# Nanobody replacements against a Paenibacillus metallophosphoesterase

Target, a metallophosphoesterase from Paenibacillus: MKLETILQDVHYIQQEGHVVSDMNGDKVMMSIQSGKYYNLGRTGGRIWELLADGNTISEIVNILSAEYSIDQSTCGQQVELFMNSLLKEGLIKQKED

Starting nanobody, numbered sequentially along the chain: DVQLVESGGGLVQAGGSLGLSCAASGTISSISFMGWYRQAPGKQREMVATSIGPGTTYYADSAKGRFTISRDNAKNTVYLQMNSLKPEDTAVYYCNYVILRPSLGSKEYWGQGTQVTVSS

Computed backbone of the complex, before any changes:
Amino acid sequence: MKLETILQDVHYIQQEGHVVSDMNGDKVMMSIQSGKYYNLGRTGGRIWELLADGNTISEIVNILSAEYSIDQSTCGQQVELFMNSLLKEGLIKQKED
Amino acid sequence: DVQLVESGGGLVQAGGSLGLSCAASGTISSISFMGWYRQAPGKQREMVATSIGPGTTYYADSAKGRFTISRDNAKNTVYLQMNSLKPEDTAVYYCNYVILRPSLGSKEYWGQGTQVTVSS
Repeated sequence: MKLETILQDVHYIQQEGHVVSDMNGDKVMMSIQSGKYYNLGRTGGRIWELLADGNTISEIVNILSAEYSIDQSTCGQQVELFMNSLLKEGLIKQKED
Repeated sequence: DVQLVESGGGLVQAGGSLGLSCAASGTISSISFMGWYRQAPGKQREMVATSIGPGTTYYADSAKGRFTISRDNAKNTVYLQMNSLKPEDTAVYYCNYVILRPSLGSKEYWGQGTQVTVSS
């Protein structure tokens, strides 16, 4: 059985059914269905925002590496780990055509 | 460790009102979240209302317009004012207290529950 992982050429988008609160620049999110809370943090909150209308991991990495002035390889590894966590928790999905 | 004490449950006639409270004690986090859930016999536990930050609250559709959640941070106490009660509101009501972890995880604490019974 394969574990869910972020695919490079796929657009991912936020799942519905969550409430988000901004806590001094950090994002906190609650799933209405599960009642689970998620600490997205500052950078994770930015990734979440970039998934509002759909994006690929490559597009997100390009934006964040420029915004935070970090190299794309390091940024890509961190974004991939975070997005894998979002996917595993059912917080994002593949965007439908 | 966190302990939660719920109170205010009881028997009430349809159309009546009831106020619940839940006080948190023990190792209290400066950043924490509180809410109310309920479970009717034979049903899954469901979210009723949560307070997840300044100006941010959630109400289930069944509670909107009838129930009001509020929190006193100085007392670490959350309240649920229930108005216009209906027999389908009959359930055990549970208080929930949540502390965030540095990653996506969280730690949840639950009260013992308080019975609310609405008679027709």

All structures and binding changes described here are computational predictions, not experimental observations.

## Ser51→Leu/Leu104→Tyr

How does the nanobody fare with larger side chains in CDR2 and CDR3?

Prediction: The mutant ranks worse than its parent, the starting design, and is dropped. Ser51 only grazes target Tyr37, whereas Leu104 nestles against target Tyr38, Leu40, Phe82 and Ser85. Tyrosine may crowd that patch, but the mutant has no reliable pose and either replacement could be responsible.

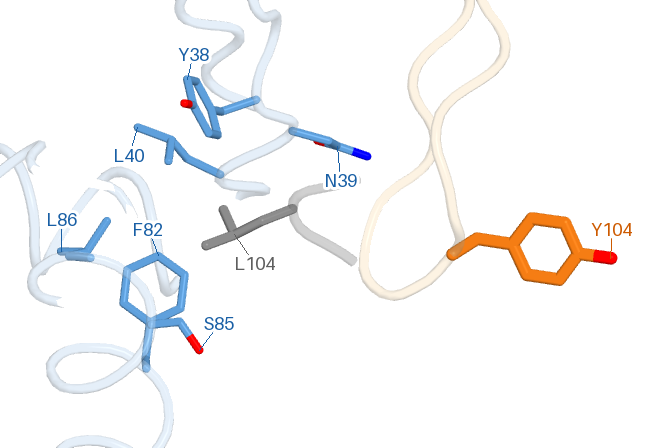
Leu104→Tyr overlaid on the parent's pose, with the old side chain gray, the new one orange, and target Tyr38, Asn39, Leu40, Phe82, Ser85 and Leu86 blue. Here and below, any dashes link polar atoms that lie close in one sampled model; the discussion ignores those that don't recur across predictions.

## Arg101→Ile

What if a charged CDR3 residue becomes hydrophobic?

Prediction: Predicted binding is improved, and this mutant becomes the parent. Arginine merely brushes target Asn39, while Ile101 makes a backbone hydrogen bond to it. Binder Ile52 and Leu104 also gain contact with target Ser21 and Leu86, respectively. Branched isoleucine may help settle the loop.

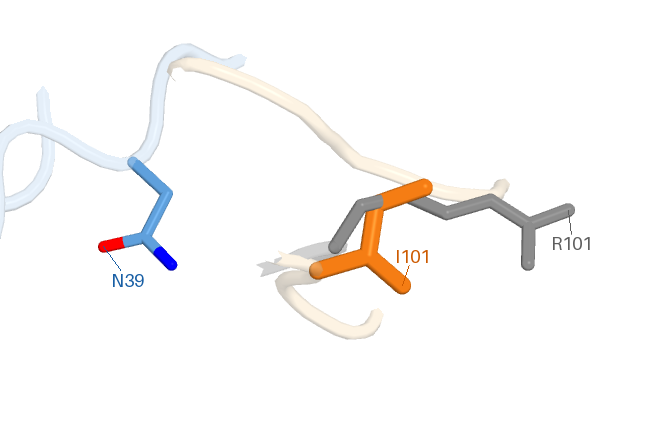
Arg101→Ile beside target Asn39.

## Gly105→His

What does adding a side chain at this CDR3 position do?

Prediction: The mutant scores below the parent. Gly105 lightly contacts target Tyr37 and Asn39. Histidine cannot be placed confidently, but may lack the room or backbone freedom that glycine has.

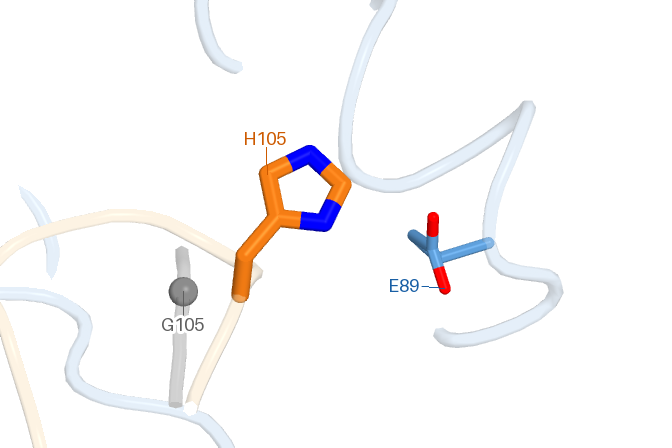
Gly105→His with target Glu89.

## Val98→Pro/Leu104→Met

How do proline and methionine fare in CDR3?

Prediction: They rank far worse. In the parent, Val98 rests on target Tyr37, and Leu104 combines its hydrophobic contacts with a backbone hydrogen bond to target Asn39. The new geometry is uncertain: proline could distort the loop, or flexible methionine could fit less snugly.

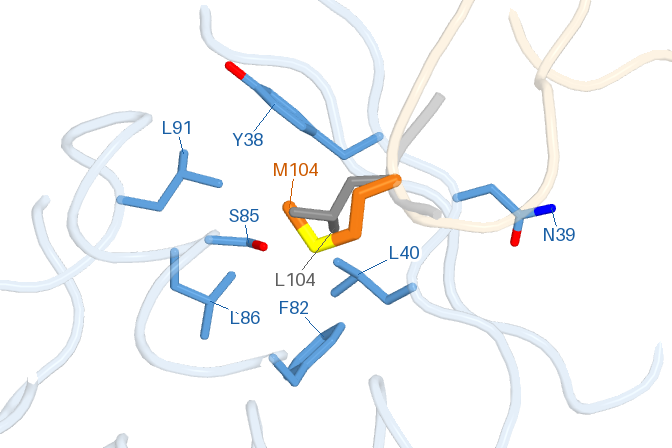
Leu104→Met among target residues including Tyr38, Phe82 and Leu86.

## Ile31→Gly/Thr50→Ser

What follows from trimming CDR1 and CDR2?

Prediction: The pair is predicted to diminish binding. Ile31 skims target Met23, and Thr50 lies against target Met30. Serine's missing methyl group or glycine's flexibility might matter, though no dependable structure distinguishes them.

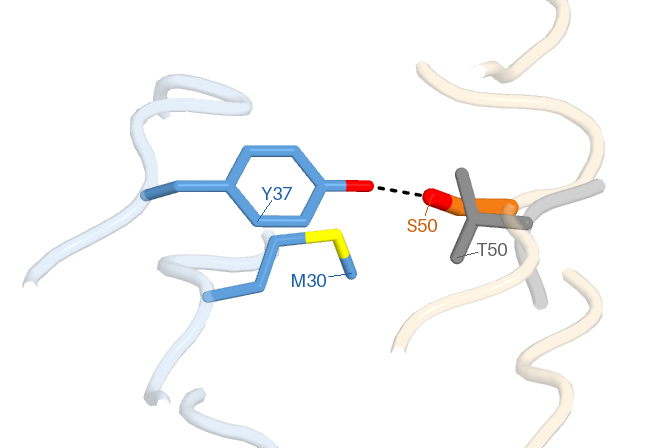
Thr50→Ser with target Met30 and Tyr37.

## Ile101→Tyr

Does an aromatic ring suit CDR3 position 101?

Prediction: Tyrosine scores below isoleucine. The parent's hydrogen bond to target Asn39 uses the backbone, and its fate in the mutant is unclear. The ring may favor a different loop shape.

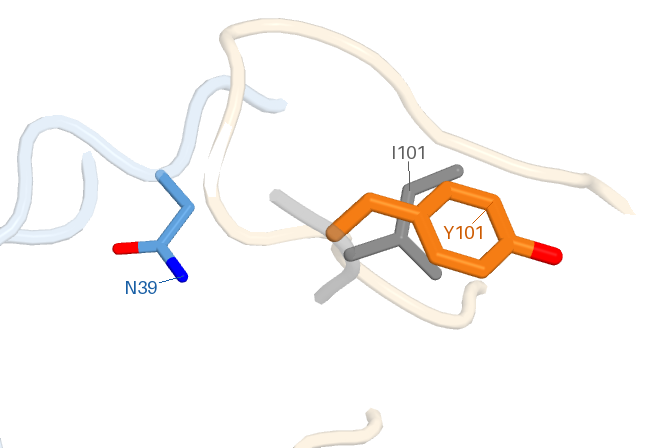
Ile101→Tyr beside target Asn39.

## Thr56→Tyr/Leu100→Ala

What if CDR2 gains bulk while CDR3 loses it?

Prediction: Predicted binding is greatly reduced. Thr56 meets target Ser21, and Leu100 covers target Val28 and Asn39. Alanine probably leaves that surface less buried, but the pose is unresolved and tyrosine may also contribute.

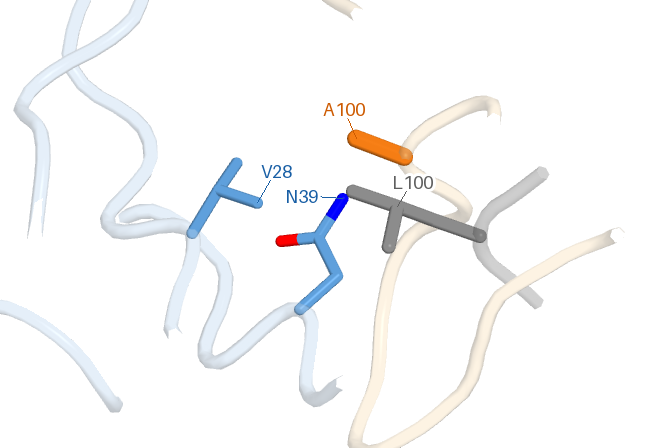
Leu100→Ala with target Val28 and Asn39.

## Ile101→Ala

How does a small side chain compare at position 101?

Prediction: Alanine ranks worse, with no trustworthy pose. The parent's backbone bond to target Asn39 does not explain a side-chain preference. Since arginine, tyrosine and alanine all trail isoleucine, its branching near the backbone may restrain CDR3 usefully.

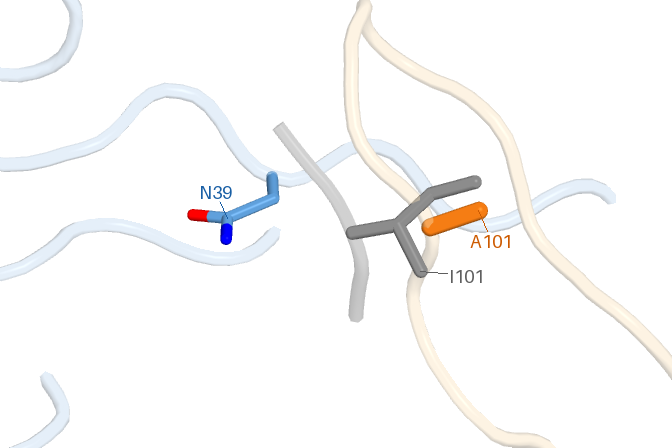
Ile101→Ala beside target Asn39.

## Ile52→Leu/Leu100→Phe

What comes of reshaping hydrophobic residues in CDR2 and CDR3?

Prediction: The pair is predicted to boost binding and is carried forward. Phe100 retains target Val28 and Asn39 and adds Tyr37 and Tyr38, plausible partners for an aromatic ring. Leu52 keeps target Val19, Met30 and a backbone hydrogen bond to Ser21, but no longer lies against that serine.

Elsewhere, the binder's framework Tyr37 gains a hydrogen bond to target Tyr37, and CDR1 gains contacts with target Met23 and Ser21. Binder Met47, Pro54 and Thr56 lose contact with target Ile32, Met23 and Ser21, respectively. Neither replacement can be credited alone.

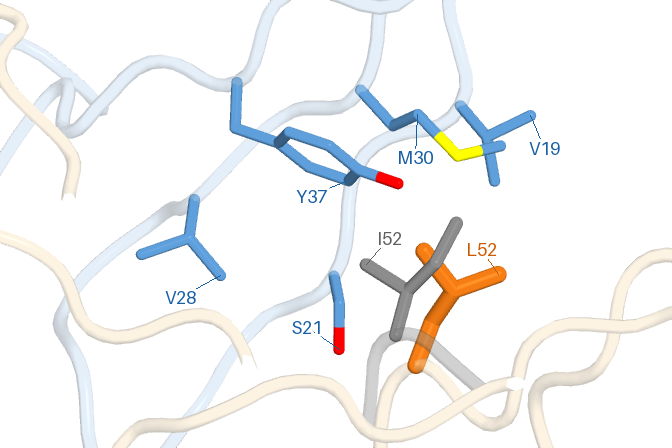
Ile52→Leu with target Val19, Ser21, Val28, Met30 and Tyr37.

## Ile31→Leu/Ser32→Asn/Leu104→Val

How do two CDR1 replacements combine with a shorter CDR3 side chain?

Prediction: The mutant scores far below the parent. Ile31 contacts target Met23, which Ser32 scarcely reaches. Valine may fall short of the target patch around Phe82 that Leu104 covers, although the mutant's contacts are uncertain and its replacements are not separated.

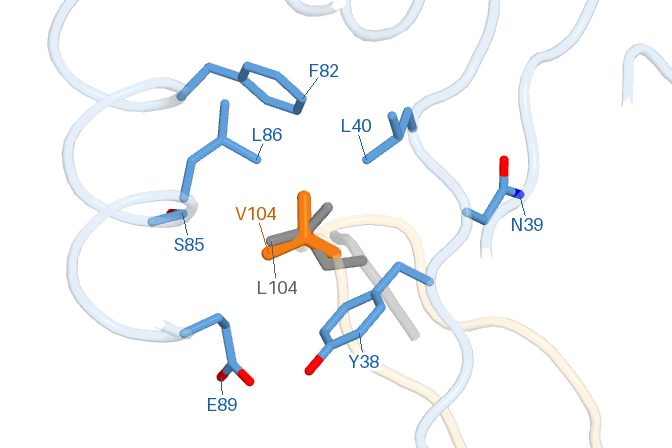
Leu104→Val among target residues including Tyr38, Phe82 and Leu86.

## Tyr58→Phe/Glu108→Tyr

What if CDR2 loses a hydroxyl and CDR3 trades a charge for a ring?

Prediction: The mutant ranks far worse. Tyr58 leans on target Met30 and Ile32, and Glu108 on target Tyr37. Without a credible new pose, these contacts do not explain the size of the drop.

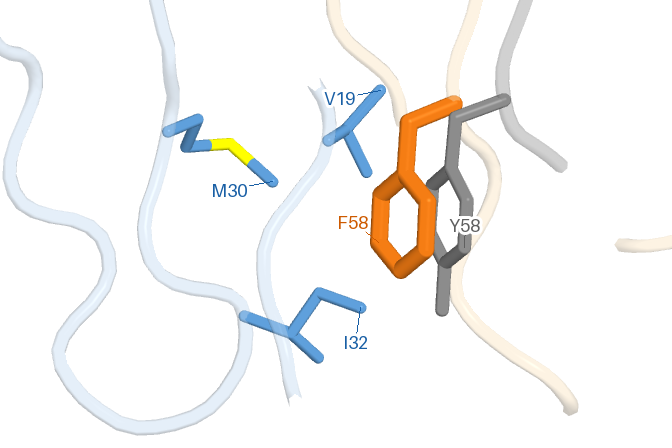
Tyr58→Phe with target Val19, Met30 and Ile32.

## Phe33→Ala

What is the effect of removing a CDR1 ring?

Prediction: The mutant scores above the parent and replaces it. Phe33 touches target Ser21, Val28 and Tyr37, whereas alanine just grazes Tyr37. However, binder Thr50 gains a hydrogen bond to target Tyr37, and Leu52 gains contact with target Ser21 and Met29. Removing the ring may let CDR2 settle closer.

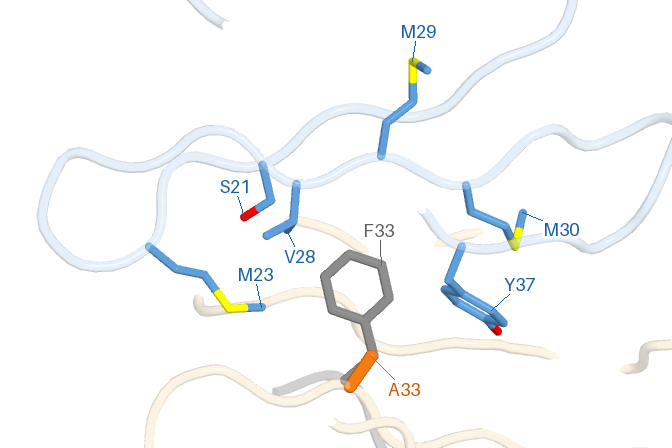
Phe33→Ala with target Ser21, Met23, Val28, Met29, Met30 and Tyr37.

## Ser30→Val/Phe100→Asn/Gly105→Tyr

How does a CDR1 valine fare when CDR3 loses one ring and gains another?

Prediction: Predicted binding is sharply reduced. Ser30 and Gly105 make only marginal contacts, while Phe100 spans target Val28 and Tyr37 through Asn39. Polar asparagine may sacrifice that coverage, and tyrosine may crowd position 105, but no reliable pose settles the cause.

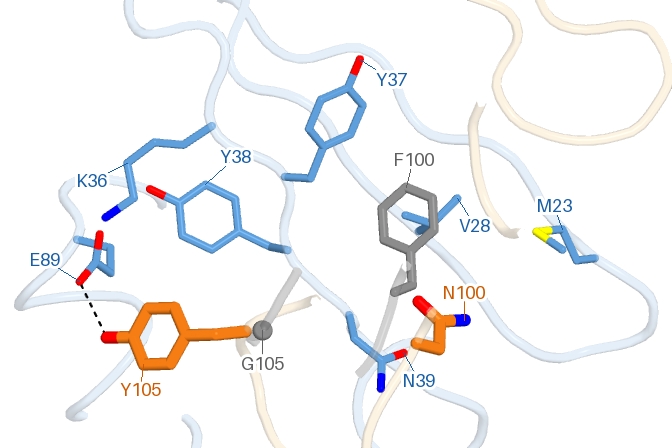
Phe100→Asn/Gly105→Tyr with target residues including Val28, Tyr37, Asn39 and Glu89.

## Ile101→Asp/Leu104→Val

What do an acid and a shorter branch do in CDR3?

Prediction: They score far below the parent, with uncertain placement. Ile101 by now only brushes target Asn39, while Leu104 retains its hydrophobic contacts and backbone bond. Altered loop shape and shorter reach could both contribute.

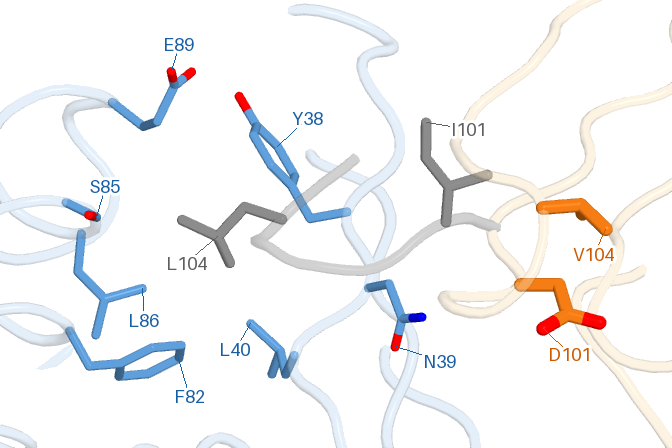
Ile101→Asp/Leu104→Val overlaid on the parent's pose, with target residues including Tyr38, Asn39 and Phe82.

## Ser32→Tyr

Does a large ring at this CDR1 position matter?

Prediction: Predicted binding is essentially unchanged, so the parent stays. Both residues hardly reach target Met23, suggesting a peripheral position. Binder Leu52 adds contacts with target Val20 and Tyr37 without evident benefit.

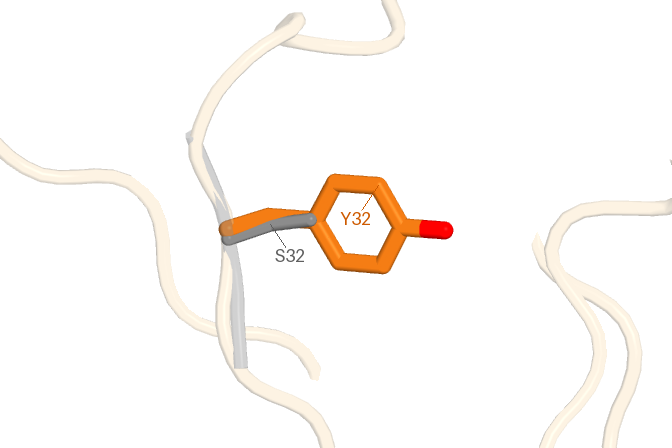
Ser32→Tyr, with no target residue near enough to draw.

## Leu52→Tyr

How does a ring fare at this CDR2 position?

Prediction: It is predicted to diminish binding greatly. Leu52 fits among target Val19, Ser21, Met29 and Met30. Tyrosine's contacts are unresolved, but it may be too long or polar for a site that accommodates leucine and isoleucine.

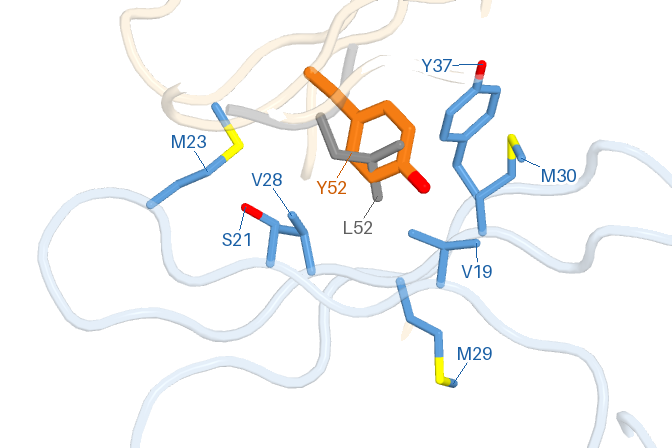
Leu52→Tyr among target residues including Val19, Ser21, Met29 and Met30.

## Ser32→Asn/Pro102→Asp/Ser103→Pro

What if CDR1 gains an amide while CDR3 gains an acid and shifts its proline?

Prediction: The mutant ranks better, and all three replacements are kept. Before and after, position 32 only skims target Met23, and positions 102 and 103 skim target Asn39. Binder Gly105, however, gains a backbone-to-backbone hydrogen bond with Asn39, perhaps because the shifted proline reshapes the loop.

Binder Ile31 also reaches target Asp26, Leu52 trades side-on contact with target Ser21 for Tyr37, and Leu104 loses target Leu40. No single replacement is isolated.

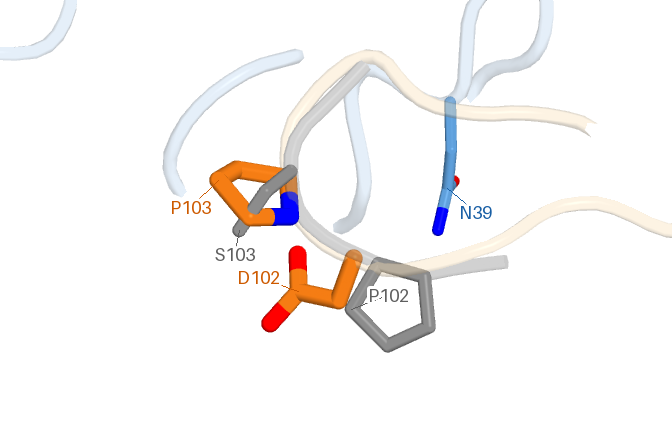
Pro102→Asp/Ser103→Pro beside target Asn39.

## Ser32→Asn/Phe33→Ala/Ile52→Leu/Leu100→Phe/Arg101→Ile/Pro102→Asp/Ser103→Pro

Together these replacements give the best design, which ranks far better than the start and has a moderately confident predicted interface.

Final nanobody: DVQLVESGGGLVQAGGSLGLSCAASGTISSINAMGWYRQAPGKQREMVATSLGPGTTYYADSAKGRFTISRDNAKNTVYLQMNSLKPEDTAVYYCNYVIFIDPLGSKEYWGQGTQVTVSS

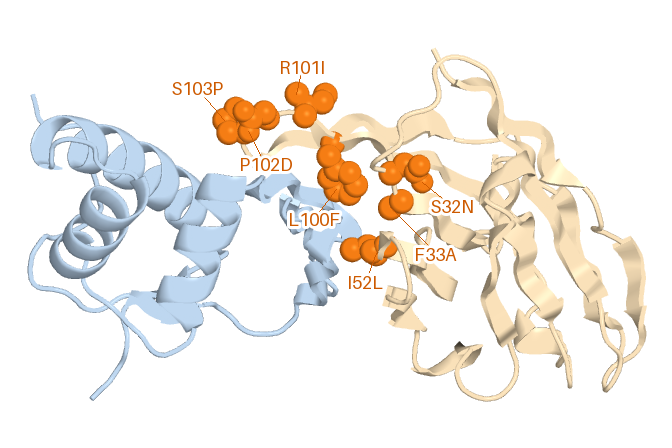
The final complex, with the target pale blue, the binder pale orange and side chains differing from the start as orange spheres.

The predictions favor hydrophobic side chains of well-matched size: binder Leu52 against target Val19, Met29 and Met30, Phe100 across target Val28, Tyr37 and Tyr38, and Leu104 against target Tyr38 and the helix bearing Phe82 and Leu86. Binder Tyr58 adds coverage of target Met30 and Ile32. Hydrogen bonds link binder Tyr37, Thr50 and Ser106 to target Tyr37, and the backbone of binder Leu104 and Gly105 to target Asn39.

Around these contacts, the predictions favor a small alanine at binder position 33, isoleucine at 101 and glycine at 105, while position 32 appears tolerant. They disfavor tyrosine at 52 and added bulk at 105. On the evidence of combined replacements only, they also disfavor small or polar residues at 100 and departures from leucine at 104.